# Reshaping a minibinder for an IrrE N-terminal-like domain

The starting design is a 63-residue minibinder with three helices, a short strand and long loops. It wraps around its target, an IrrE N-terminal-like domain-containing protein from Eubacteriales, possibly represented here by a single domain.

Target sequence: MFDLSQFYSYCQKNAVDVIPYIDMPSAGATIRDGEDLAIFLDIRAITTLRQLKGICLHELGHAATGALHKVSSPYETVGRSEYRANRWAAQQYLTVEAFYEAFDAGCRDPWELAEYFDLPEQDIKNALSYWTERRGIEFGLG

Starting design: QNKFYKKYGNSSTVEEFEEKPLNFSDFDGVTAYDKPEPDDDGEELSPDEVLSILQKLEEEAKQ

Modelled complex:
């Protein structure tokens, strides 16, 4: 199960700086400058621990895959970057096995799964979409 | 730590963050995560509390 200790351990091992910031154009951002990578987190935009975990997992996917773009990038390039980051998060933390463990715990609907994983519902839906729509997994209708 | 930390990473209180704009167009690679919807059921954290959590996690990761 993903937690913030794993996030920081990954970043430390992989030379990704994690920088609290404010007044950012977005709540979180992965930024590259030459050979250096950083994840910036807007401490005024993030108001719950669950939101912080979701942003960190998502940005970690960008840092781990190198799925970055320019501000001027076309929509198709941005879409491919988001797909790669979402795929990485699903493959690493929101796996098919992890979902079946949640089902065994009695969590089935996205809001229940969000509580089980302690992640925003949207991150759960993104992972489910990857497994069902891109990998053809059928999680059973019960 | 890399050059991002040297330029942007020295703030230890919320008041220290002022006057350092972050312009995404200055960099050769970025992503952006939209501001999330407020979580009606979650306990709301102040910016100081979020900062304190991150600082504690960073210190623990050094060990």
């Amino acid at each position: 199960m993903f937690d913030l200790s794993q996030f920081y351990s990954y970043c430390q091992k992989n030379a990704v700086d994690v920088i609290p910031y404010i007044d950012m154009p977005s709540a979180g951002a992965t930024i590259r400058d030459g050979e250096d990578l950083a994840i910036f987190l807007d401490i005024r935009a993030i108001t719950t621990l669950r939101q912080l975990k979701g942003i960190c997992l998502h940005e970690l996917g960008h840092a781990a895959t190198g799925a970055l773009h320019k501000v001027s990038s076309p929509y198709e390039t941005v879409g491919r970057s988001e797909y790669r980051a979402n795929r990485w998060a699903a493959q690493q933390y929101l796996t098919v096995e992890a979902f079946y463990e949640a089902f065994d715990a009695g969590c089935r609907d996205p809001w229940e799964l969000a509580e089980y994983f302690d992640l925003p519902e949207q991150d759960i839906k993104n992972a489910l979409s990857y497994w069902t729509e891109r990998r053809g997994i059928e999680f059973g209708l019960g | 730590q890399n050059k991002f930390y040297k330029k942007y990473g020295n703030s230890s209180t919320v008041e220290e963050f002022e006057e350092k704009p972050l312009n995404f167009s200055d960099f050769d690679g970025v992503t952006a995560y939209d501001k999330p919807e407020p979580d009606d059921d979650g306990e709301e954290l102040s910016p100081d509390e979020v900062l304190s959590i991150l600082q504690k996690l960073e210190e623990e990761a050094k060990q």

Binder helix 1 rests on the target's sheet around I31 and F40, and helix 2 lies by target I22. The binder's strand pairs with the target backbone from A27 to R32, and a loop leads on to helix 3, which covers target I43 and Y8. Every structure and binding effect described here is predicted by computation, not measured.

## E43F and E58L

Binder E43, in the long loop, grazes target T47 and T48, while E58 in helix 3 leans on target Y8. With both mutated, predicted affinity holds about level.

The new residues keep the same partners, so extra hydrophobicity seems to find little more to bury. The starting design stays.

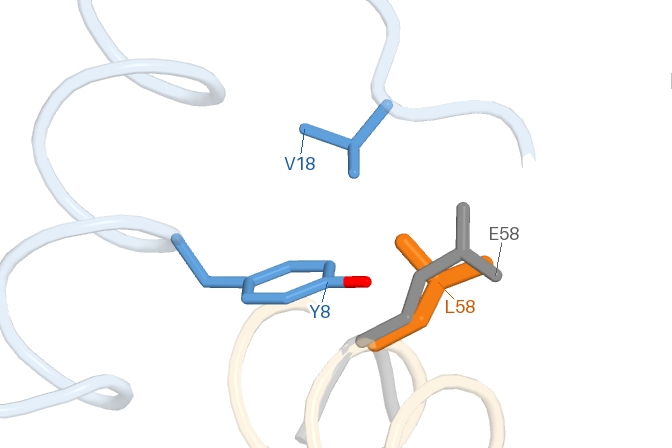
E58L beside target Y8 and V18, with the old side chain gray, the new one orange and target residues blue. In every panel, a dashed line is a polar contact in that particular model; the text counts only contacts that most of the models share.

## Y5H, L51V and A61N

Binder Y5 in helix 1 touches target D17. In helix 3, L51 meets target P20 and I43, and A61 meets target Y8. Predicted affinity falls for this candidate, which is set aside.

Binder H5 keeps only a backbone hydrogen bond to target D17, V51 no longer reaches target P20, and N61 still touches target Y8. Thinner packing from the smaller side chains is a plausible cause.

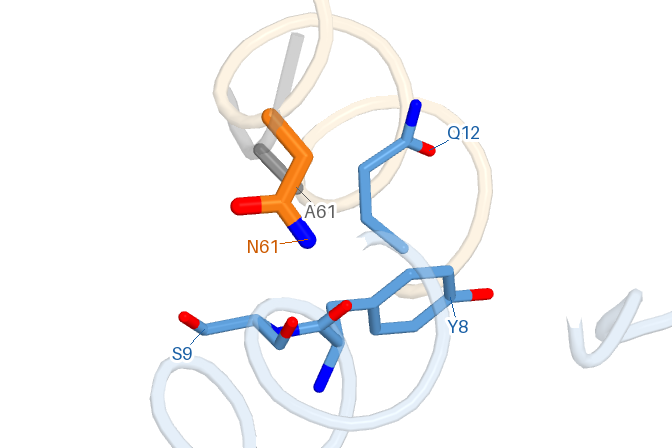
A61N near target Y8, S9 and Q12.

## L22I and D39H

In the binder's loops, L22 nestles against target Y21, I31 and F40, and D39 skims target T48, R50 and Q51. The mutations leave predicted affinity much the same, and neither is kept.

Isoleucine misses target I31 but holds both aromatic rings, which may be enough. Histidine only brushes target Q51.

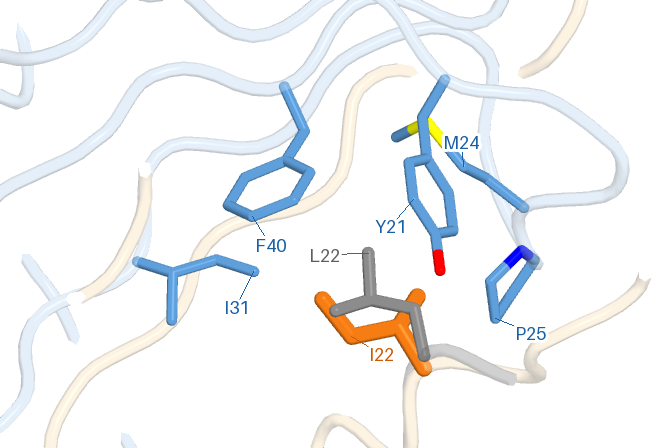
L22I among target Y21, I31 and F40.

## S25W and G29V

Binder S25, in a loop, lies at the fringe of target V71, and G29 in the strand forms a backbone hydrogen bond with target R32. Predicted affinity hardly moves, so the starting design remains.

Tryptophan stays peripheral. Valine touches target I31 and makes its backbone bond with target H69 instead, apparently an even trade.

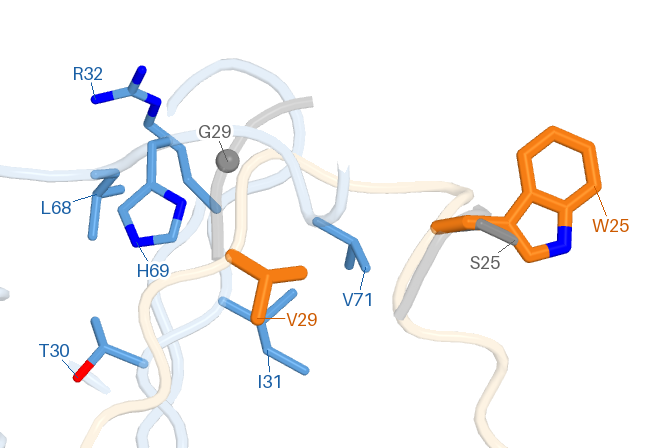
G29V and S25W with target I31, R32, H69 and V71.

## F4L and P47A

Binder F4 in helix 1 spreads across target I31, R32, D33, D36, L37, A38 and F40. Binder P47 in helix 3 touches target I43 and R44. There is no clear change in predicted affinity, and the pair is dropped.

Leucine retains target I31, D33, D36 and A38, while alanine keeps proline's partners. The ring's full reach appears dispensable.

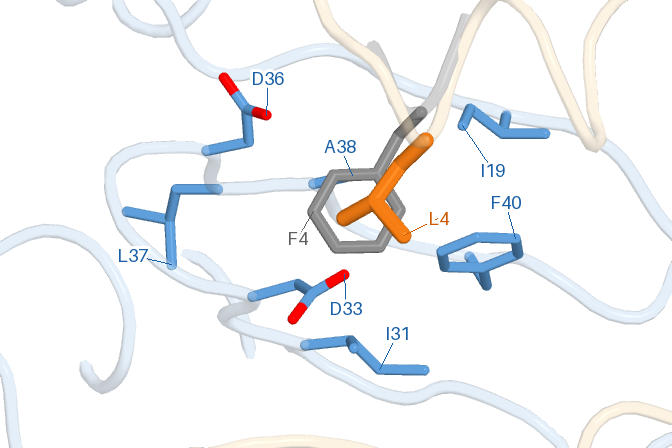
F4L against target I31, D33, A38 and F40.

## Y8I and L22M

Binder Y8 in helix 1 contacts target I19, Y21 and F40, beside binder L22 on target Y21, I31 and F40. Predicted affinity falls, and the candidate is discarded.

Isoleucine loses target F40. Methionine loses target I31, though its backbone bonds to target Y21. Poorer coverage of this hydrophobic patch may be responsible, but the two effects cannot be separated.

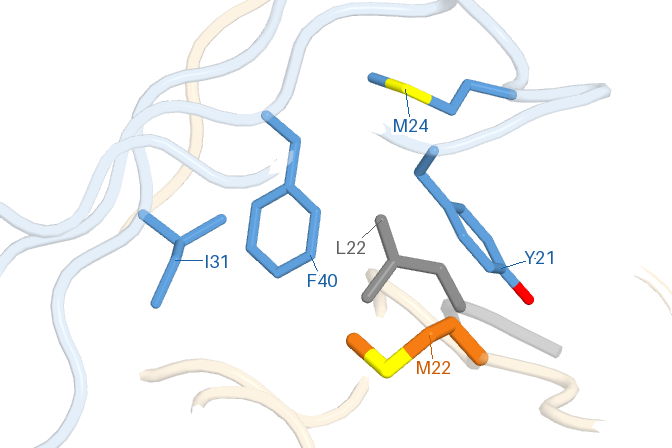
L22M among target Y21, M24, I31 and F40.

## V30I and T31G

In the binder's strand, V30 touches target I31 and pairs with the backbone of target H69. Binder T31 hydrogen-bonds to target T30 and E59 and touches target H62 and L68. Predicted affinity rises, making this the best design so far.

Both positions keep their backbone pairing while shedding side-chain contacts. Nearby, binder Y33 gains contact with target G54 and hydrogen bonds to target E59 and D123. The pair may let the strand settle so that this tyrosine fits better.

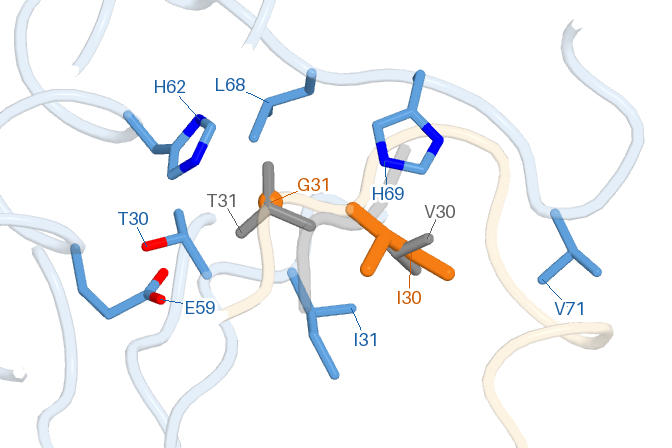
V30I and T31G alongside target T30, I31, E59, H62 and H69.

## F4L and G29I

Binder F4 still covers the sheet around target I31 and A38, and G29 still pairs with target R32. Here predicted affinity falls, and neither mutation is carried forward.

Leucine reaches only target D33 and A38. Isoleucine gives up the backbone bond and scarcely meets target T30, I31 and V71. Since F4L and G29V each appeared in a neutral candidate, the unreplaced backbone bond is a reasonable suspect.

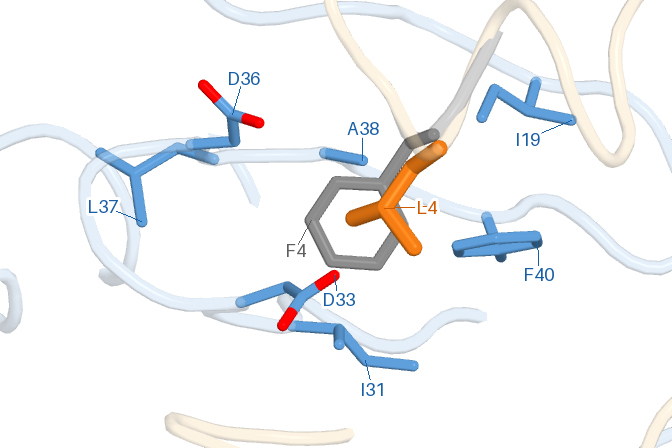
F4L with target I31, D33, D36 and A38.

## F4L and F17M

Binder F4 sits on the target's sheet, while F17 in helix 2 lies against target P20, Y21 and I22. Predicted affinity rises, and both mutations join V30I and T31G.

Leucine holds target I31, D33 and A38, and neighboring binder Y5 gains target I19. Binder M17 leaves target P20 but adds a backbone hydrogen bond to target Y21. Slimmer side chains may help both helices settle, though F4L's mixed history argues against crediting it alone.

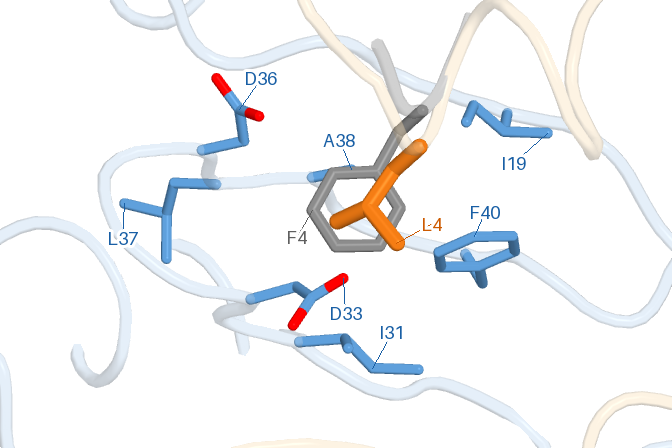
F4L near target I19, I31, D33 and A38.

## N2S and G42Q

Near the binder's N-terminus, N2 hydrogen-bonds to target D17 and L37 and touches target D36. Binder G42, in the long loop, has no lasting partner. Predicted affinity is essentially unchanged, so neither mutation is adopted.

Serine still bonds to target D17 but not L37, and glutamine reaches target T48. These small changes at the rim may cancel.

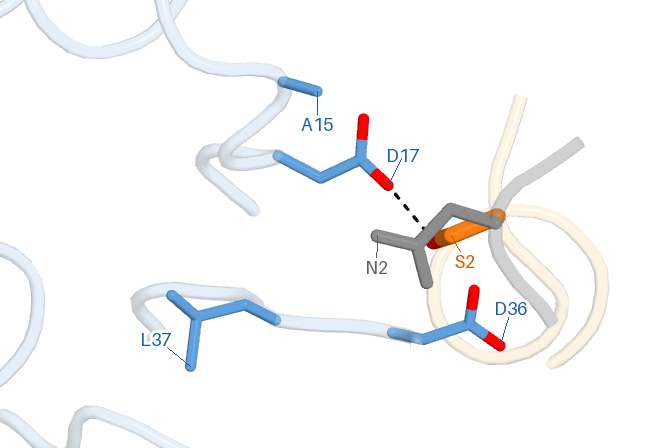
N2S beside target D17, D36 and L37.

## F24M, A32T and G42Q

Binder F24, in a loop, covers target P25, S26, A29 and I31. In the strand, A32 hovers near target A29 and H58, while binder G42 is free. Predicted affinity stays about even, and the best design so far stands.

Methionine keeps only target P25 and I31, but threonine picks up target S26 and A29 and bonds through its backbone to target H58. Glutamine again meets target T48. Contact seems mostly redistributed.

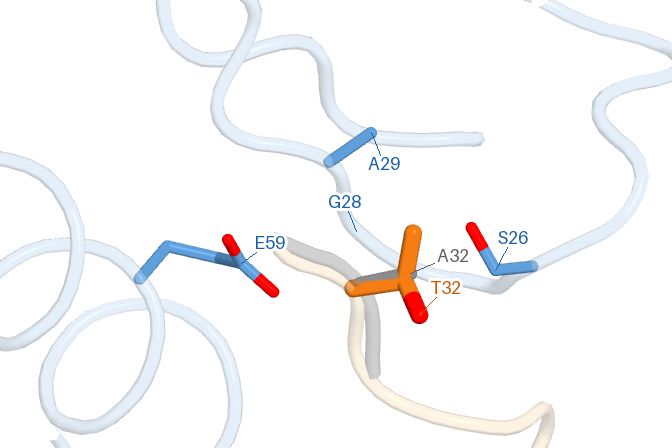
A32T near target S26, G28, A29 and E59.

## E18N, I30Q and G31L

Binder E18 in helix 2 touches target I22 and forms a salt bridge with target R44. Binder I30 and G31 pair with the backbones of target H69 and T30, respectively. Predicted affinity falls sharply, and the candidate is rejected.

Asparagine loses the salt bridge. Binder Q30 now pairs with target T30 and hydrogen-bonds to target H69 and E82, while L31 meets target P25. This suggests a strand pushed out of register, perhaps compounded by the lost charge pair.

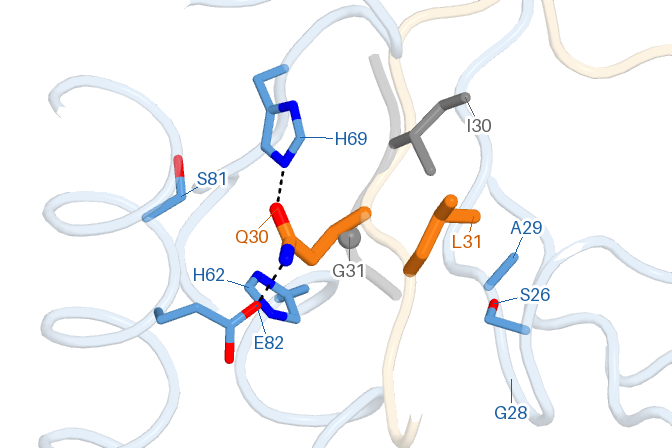
I30Q and G31L among target A29, H62, H69 and E82.

## K3Y and K35I

Binder K3 in helix 1 bonds through its backbone to target D36. In the long loop, K35 forms a salt bridge with target D42, bonds to the backbone of target M24 and touches target S26, A27 and A45. Without these lysines predicted affinity falls, so both stay.

Tyrosine preserves the bond to target D36. Isoleucine lies against target A27, I46, Q51 and I55, but this packing probably cannot repay the lost polar anchoring.

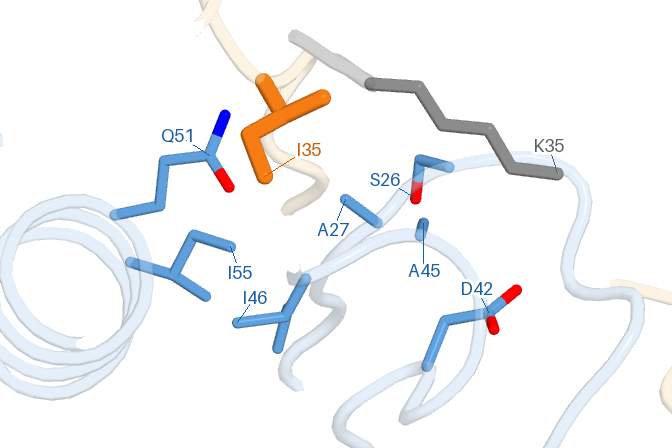
K35I with target A27, D42, I46, Q51 and I55.

## K3R, F27Y and P36Q

Binder K3 offers only its backbone bond to target D36. In the loops, F27 rests on target I31 and D33, and P36 on target Q51. Predicted affinity rises, and all three mutations are carried forward.

Arginine forms salt bridges with target D33 and D36, tyrosine keeps phenylalanine's partners, and glutamine's backbone bonds to target Q51. The added polar contacts plausibly help, though no single mutation is isolated.

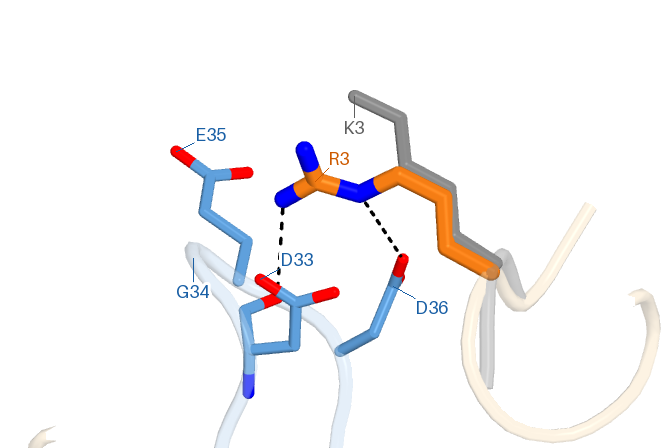
K3R beside target D33, E35 and D36.

## Y27V and D39W

Binder Y27 lies on target I31 and D33. Binder D39 now touches target P120 and bonds to the backbone of target E121, despite their like charges. Predicted affinity falls with this pair, which is left behind.

Valine loses target D33. Tryptophan spreads over target A114, P120 and E121 but forfeits the hydrogen bond. Either loss could outweigh relief of the charge repulsion.

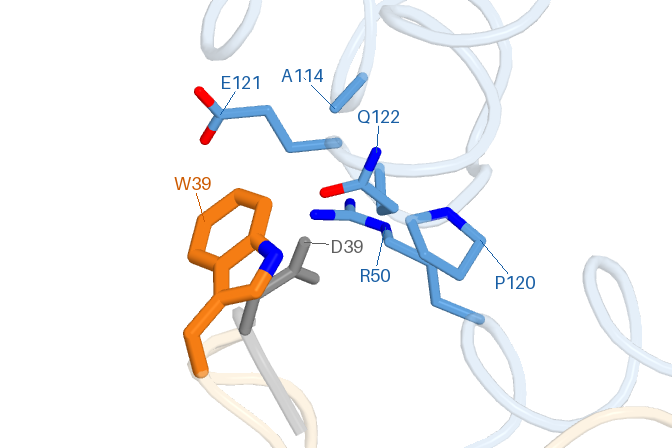
D39W near target A114, P120 and E121.

## R3K and G31S

Binder R3 bridges target D33 and D36, and G31 pairs with target T30. Predicted affinity remains similar, and the best design so far is retained.

Lysine keeps the salt bridge to target D33. Serine bonds to target E59 and touches target H62, while binder Y33 loses its own bond to target E59. Neither arginine nor glycine looks indispensable, although opposing effects could cancel.

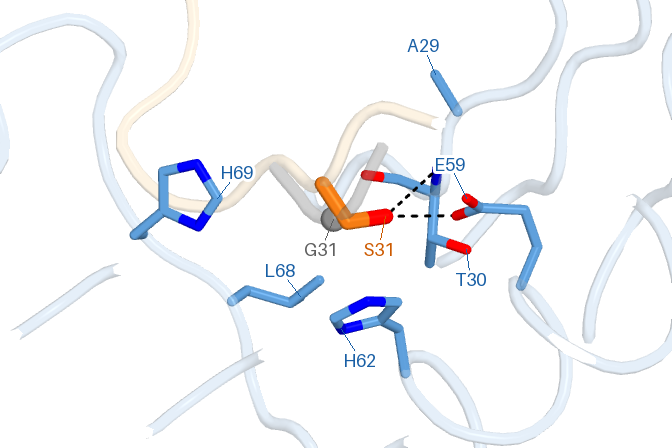
G31S alongside target T30, E59 and H62.

## The final design

The best design overall carries K3R, F4L, F17M, F27Y, V30I, T31G and P36Q. Its predicted affinity is far above that of the start, and its interface is modelled with confidence.

Final design: QNRLYKKYGNSSTVEEMEEKPLNFSDYDGIGAYDKQEPDDDGEELSPDEVLSILQKLEEEAKQ

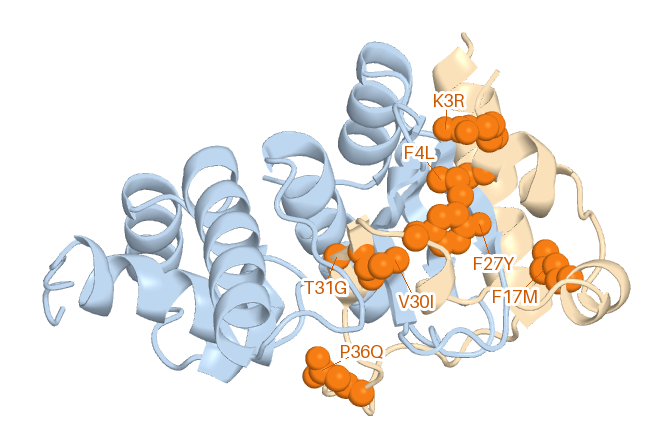
The final complex, with the target pale blue, the binder pale orange and side chains that differ from the start as orange spheres.

## What this target wants from a binder

The predictions favor a binder strand, positions 29 to 33, that stays paired with the target backbone. Glycine at 29, isoleucine at 30, a small residue at 31 and tyrosine at 33 suit it.

They also favor hydrophobic or aromatic side chains at binder positions 4, 8, 17, 22, 24 and 27, covering the surface around target Y21, I31 and F40. Positions 4 and 17 need not be aromatic. Binder leucines 45, 51, 54 and 57 supply packing in and just before helix 3. Positive charges fit at binder position 3, facing target D33 and D36, and at 35, facing target D42, while binder E18 complements target R44.

Because the mutations come in groups, the warnings are inferences. The predictions disfavor bulky residues that disrupt strand pairing, substitutions that uncover hydrophobic patches, and trading a salt bridge or hydrogen bond for nonpolar bulk.